Reshaping a nanobody against a MaoC/PaaZ domain protein

The surface covered by this nanobody was a patch of strands and adjoining loops on a MaoC/PaaZ C-terminal domain-containing protein from Actinomycetes. It combined nonpolar side chains with polar and charged ones.

The target sequence: MRSGELHPLGPVAMTESEIRAFAEQWDPLPIHVGDGGPFGGVIASGLHTFAVFQRLAVDAAYSSWAVVAGRAIREMVLPRPVFPGDVLTGWVRINRAAPPRNGMVQLEVEGRLANQHNEPVLTLLIASYVQTRAAFDHSVE

The starting nanobody, numbered sequentially along the chain rather than by an antibody scheme: QVQLVESGGGLVQAGGSLRLSCAASGSISSKYAAGWYRQAPGKQRELVAAINNADIIYYADSVKGRFTLSRDNAKNTVYLQMNSLKPEDTAVYYCNVIDNEEYWGQGTQVTVSS

This is the structural model for those sequences.
Amino acid sequence: MRSGELHPLGPVAMTESEIRAFAEQWDPLPIHVGDGGPFGGVIASGLHTFAVFQRLAVDAAYSSWAVVAGRAIREMVLPRPVFPGDVLTGWVRINRAAPPRNGMVQLEVEGRLANQHNEPVLTLLIASYVQTRAAFDHSVE
Amino acid sequence: QVQLVESGGGLVQAGGSLRLSCAASGSISSKYAAGWYRQAPGKQRELVAAINNADIIYYADSVKGRFTLSRDNAKNTVYLQMNSLKPEDTAVYYCNVIDNEEYWGQGTQVTVSS
């Protein structure tokens, strides 16, 4: 596996209205949509934190790859809650396996988001498949 | 190998100004992200201002309108102009840079007396 470069992510603010809206649609647990949970208010769904990572990673790094399919989230750790008003920064690193085969490359994606105190709120390890640019351009013809 | 050198800290009276600099030595990407964090004794480190690799700038609410982040890519240097300083701005300020790797400076002390 070849280690790639870091691609910086964020900063992005996590507003209370966004947290509630996401949770009402996708993860309506009381701690994500209600008031007064064990954290003194709502916290973001872990799915929301991952979705924010994915959007940032697409913009920062994935747009240069013809992504075919995700294969696995091998590890997703949510070490700390994300609270309304938190500002997330981080990075994504794309490691590639051995030379392309049949126009496809296996990638290992490492990801990290941290809050405004530089405390981790998300760490990720994802396996994915992409086409090389030559194979993609040919297949779309 | 990249090293970050912060400078420009010191002692200043409330209402005064300081300009922090963070110079990156060595080879860094022309499209890097950078920011300043600060940490006062007994408090958590906090993000003060950041600029991403597309020149979008963020400021913490506590410093908006008083602090200005800028970048000189020819010198690989990031600046934080701090105006209208308050005693609560007293902290060690750390520079952070992300390009191919993540780098942190050793910190520079800013002390604002009342």

All structures and binding changes came from computer prediction, with nothing measured at the bench. Each trial was built on the best design so far, the incumbent, and compared with it.

Trial 1 swapped E to S at position 102 in the binder's CDR3 loop, where glutamate grazed target L6, W91 and R112. Predicted affinity fell. Serine kept only the light touch on L6, so glutamate's reach, or its negative charge near R112, may have mattered.

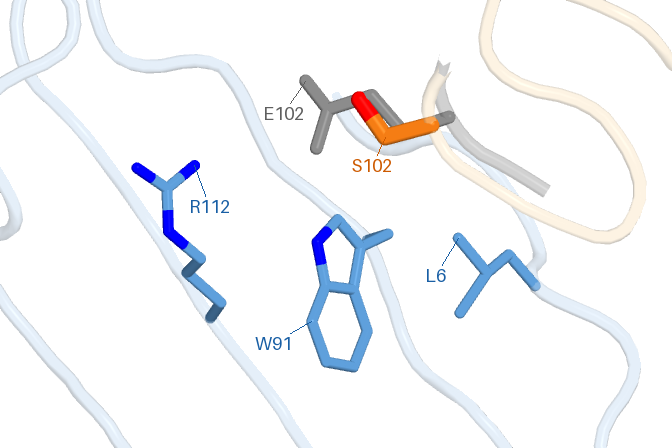
E to S at position 102 beside target L6, W91 and R112, with the old side chain gray, the new one orange and target residues blue. Here and below, any dashes link polar atoms that lie close in one sampled model; only those that persist from model to model count as bonds in the text.

Trial 2 changed I to V at position 98, a CDR3 residue resting against target L6 and P8. The swap was predicted to be harmless. Valine kept both contacts, suggesting that a slightly smaller nonpolar branch sufficed, but it was not adopted.

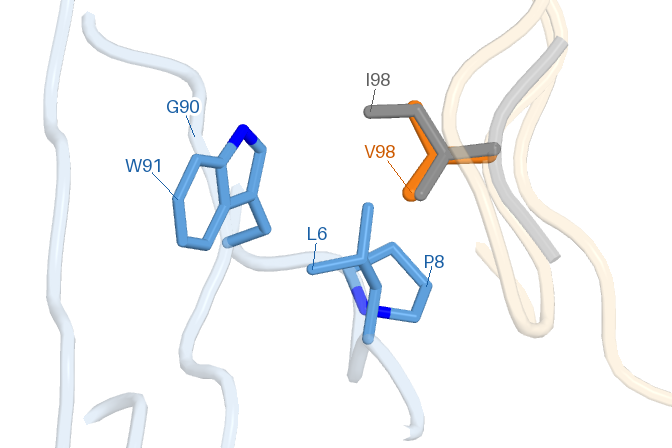
I to V at position 98, with target L6, P8, G90 and W91.

In trial 3, the swap was N to Y at position 53 in CDR2, where asparagine brushed target P8. The calculation disfavored it. Tyrosine lay against target A60 instead, perhaps because its ring was too large to settle beside P8.

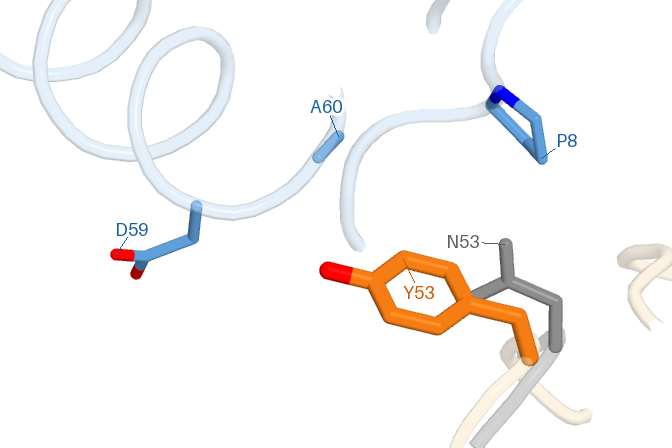
N to Y at position 53, with target P8, D59 and A60.

Trial 4 swapped E to P at position 101 in CDR3, where glutamate lightly touched target L6 and R93. Predicted affinity was lower. Proline grazed only L6, and binder N100 lost its backbone hydrogen bond to that residue. Removing a charge near R93 or constraining the loop could have been responsible.

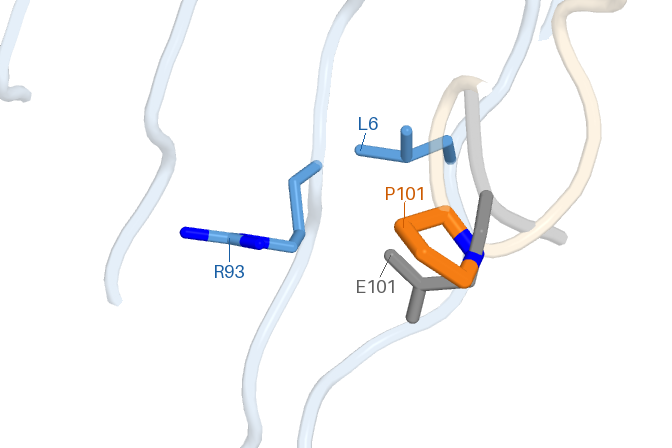
E to P at position 101, with target L6 and R93.

Trial 5 changed N to I at position 100. This CDR3 asparagine leaned on target E5 and shared a backbone hydrogen bond with target L6. Predicted affinity held steady, and the incumbent stayed. Isoleucine kept the E5 contact without the hydrogen bond, suggesting that this bond was dispensable or its loss was offset.

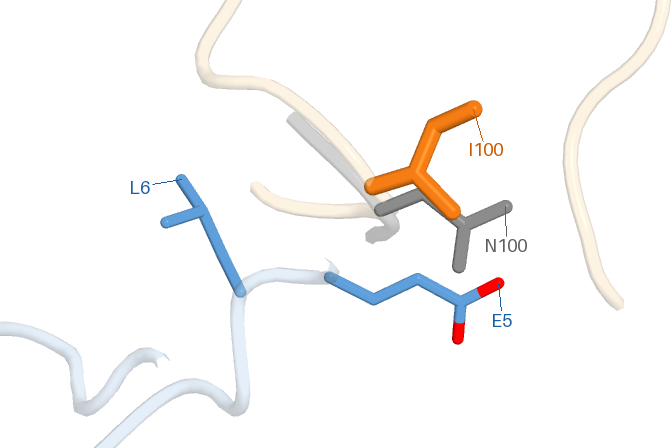
N to I at position 100, with target E5 and L6.

Trial 6 combined N to S at position 52 in CDR2 with I to E at position 98. The asparagine had skimmed target G10 and P11, while the isoleucine sat against L6 and P8. Predicted affinity fell sharply, and the binder could not be placed reliably. A charge facing nonpolar residues was a plausible cause, though neither swap was tested alone.

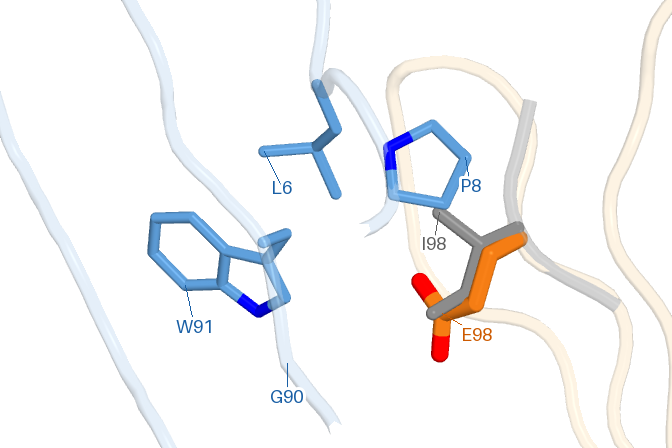
I to E at position 98, laid onto the earlier design's pose, with target L6, P8, G90 and W91.

Trial 7 swapped I to T at position 57, a CDR2 residue with no consistent target contact. Predicted affinity rose, and this design became the incumbent. Threonine made no lasting contact either, so the contacts did not explain the gain.

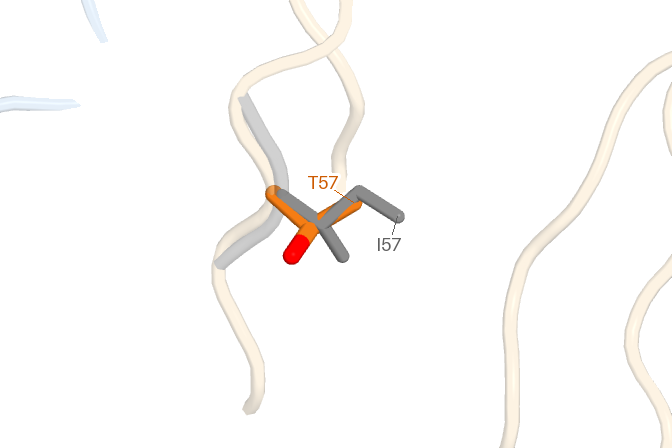
I to T at position 57, with no target residue near enough to draw.

Trial 8 paired N to T at position 53 with I to S at position 56, both in CDR2. The asparagine had only brushed target P8, and the isoleucine had no regular partner. The calculation favored the pair, and both were carried forward. T53 now nestled against P8, while S56 remained free of steady contact. Threonine's small branch may have suited the proline ring, but the credit could not be divided.

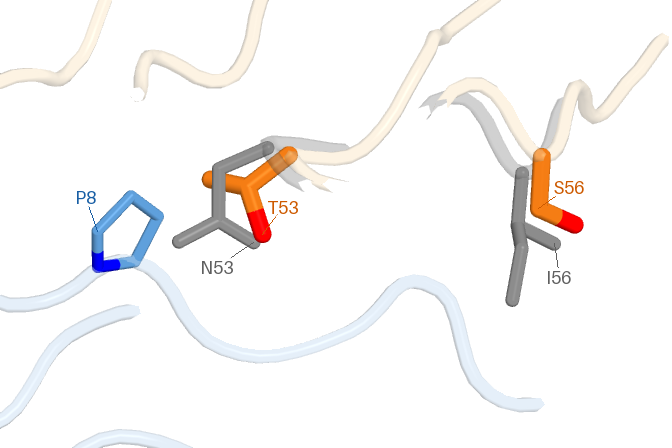
N to T at position 53 and I to S at position 56, with target P8.

Trial 9 made two CDR2 swaps, N to L at position 52 and Y to S at position 58. The asparagine had skimmed target G10 and P11, and the tyrosine had lain against P11 and V87. Together they were predicted to be very harmful. No dependable binding arrangement emerged. Losing the broad aromatic contact may have hurt, although leucine could also have contributed.

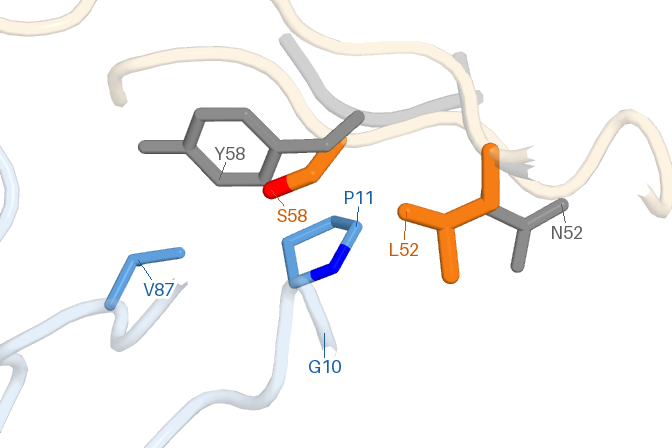
N to L at position 52 and Y to S at position 58, with target G10, P11 and V87.

Trial 10 changed D to S at position 99 in CDR3, where aspartate made glancing contact with target L6, H7 and P8. Predicted affinity was higher, and the swap joined the incumbent. Serine merely grazed L6. With no added contact to explain the gain, one possibility was relief from holding an unpaired charge beside nonpolar residues.

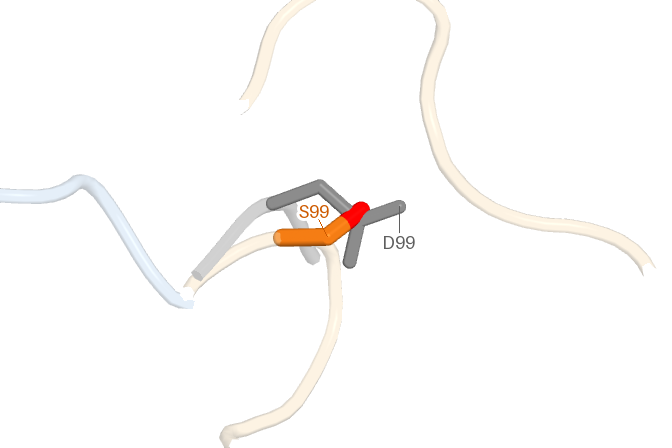
D to S at position 99, with no target residue near enough to draw.

Trial 11 combined T to S at position 53 with S to Q at position 99. The threonine had rested on target P8, and the serine had grazed target L6. The calculation strongly disfavored this pair. S53 had no stable contact, while Q99 brushed target E5, L6 and H7. Losing threonine's methyl group, lengthening residue 99, or both might have accounted for the drop.

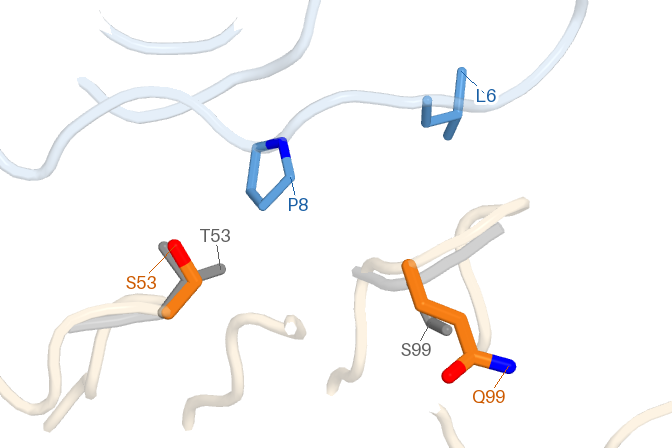
T to S at position 53 and S to Q at position 99, with target L6 and P8.

Trial 12 swapped N to S at position 100, where asparagine contacted target E5 and hydrogen bonded to the L6 backbone. Predicted affinity was essentially unchanged, so asparagine stayed. Serine preserved both interactions, as seemed reasonable for a bond made through the main chain.

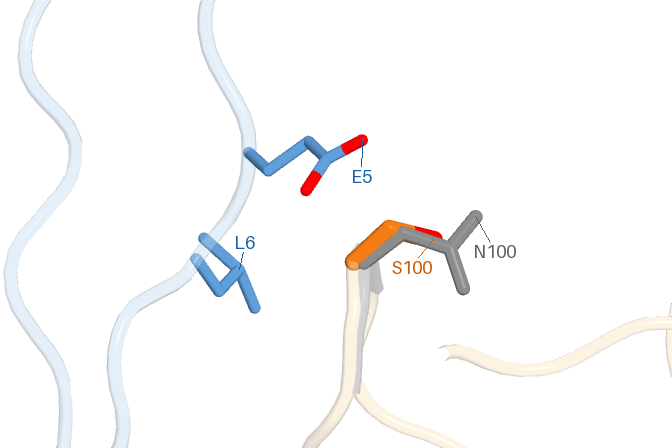
N to S at position 100, with target E5 and L6.

Trial 13 repeated I to V at position 98 on the newer incumbent, whose isoleucine still met target L6 and P8. Again the swap was predicted to be harmless, and again it was not kept. Valine held both contacts, so the extra carbon apparently added little.

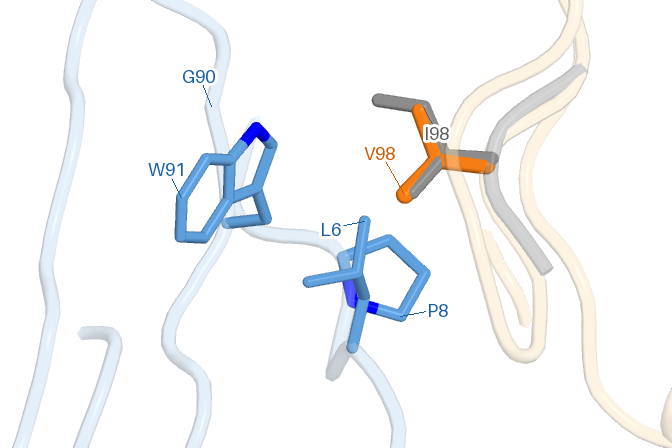
I to V at position 98, with target L6, P8, G90 and W91.

Trial 14 changed E to F at position 101. In this incumbent, the glutamate formed a salt bridge with target R93. Predicted affinity fell steeply, and the binder's placement became uncertain. Phenylalanine, like proline earlier, offered arginine no opposite charge, and its bulk may have added to the cost.

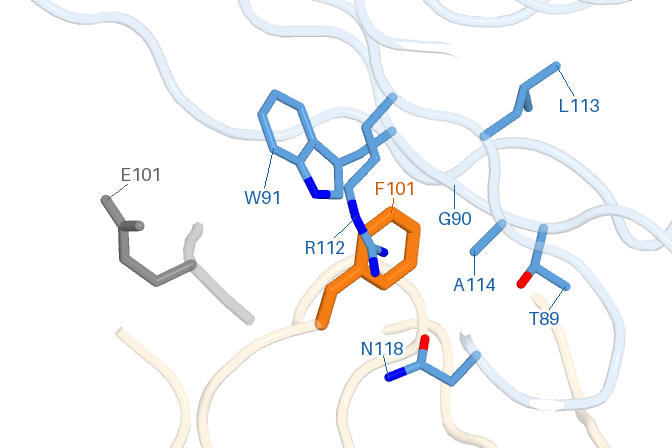
E to F at position 101, laid onto the earlier design's pose, with target residues including W91, R112 and N118.

Trial 15 swapped A to T at position 50 in CDR2, where alanine sat against target P11. The calculation was about neutral, and the incumbent stood. Threonine kept that contact, suggesting room for a somewhat larger side chain but no reward for it.

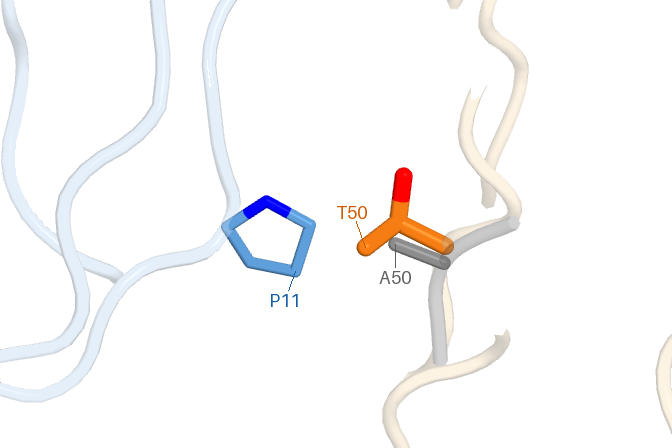
A to T at position 50, with target P11.

Trial 16 joined N to P at position 100 with E to Q at position 102. The asparagine had met target E5 and bonded to the L6 backbone, while the glutamate grazed L6, W91 and R112. Predicted affinity was much lower. P100 now pressed against target L6, W91 and R93, and Q102 hydrogen bonded to target N118, but the backbone bond vanished and binder I98 lost its hold on L6. Proline may have reshaped the loop, or the missing charge may have mattered.

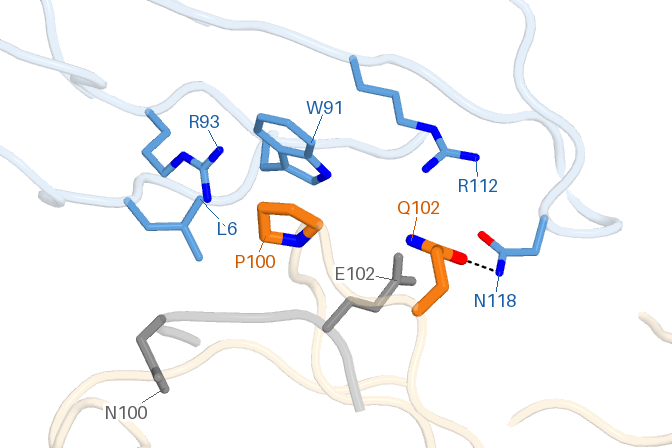
N to P at position 100 and E to Q at position 102, with the old binder laid onto the new pose beside target L6, W91, R93, R112 and N118.

The best design overall came from trial 10 and carried T53, S56, T57 and S99. Its predicted affinity was far higher than the starting nanobody's, and its interface was modelled with confidence.

Its sequence: QVQLVESGGGLVQAGGSLRLSCAASGSISSKYAAGWYRQAPGKQRELVAAINTADSTYYADSVKGRFTLSRDNAKNTVYLQMNSLKPEDTAVYYCNVISNEEYWGQGTQVTVSS

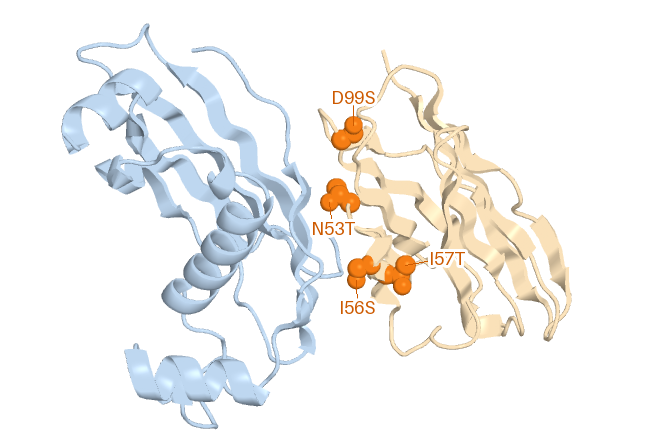
The whole final complex, with the target pale blue, the binder pale orange and side chains that differ from the start as orange spheres.

In the modelled complex, the binder's framework held one target loop. Binder Q44 hydrogen bonded to target H117 and E119, binder R45 and L47 made backbone hydrogen bonds to H117 and Q116 respectively, and binder Y37 and W104 lay against N118. No swap tested these positions.

In the binder's loops, the predictions favored a branched nonpolar residue at 98 against target L6 and P8, glutamate at 101 opposite target R93, and glutamate at 102. They also preferred small polar residues at 57 and 99, despite little contact there. Paired swaps suggested, less firmly, threonine at 53 against target P8, serine at 56, and tyrosine at 58 over target P11 and V87. Position 50 tolerated alanine or threonine, and position 100 asparagine, serine or isoleucine. The calculation disfavored large rings at 53 or 101, and the designs that put a charge at 98 or proline into CDR3.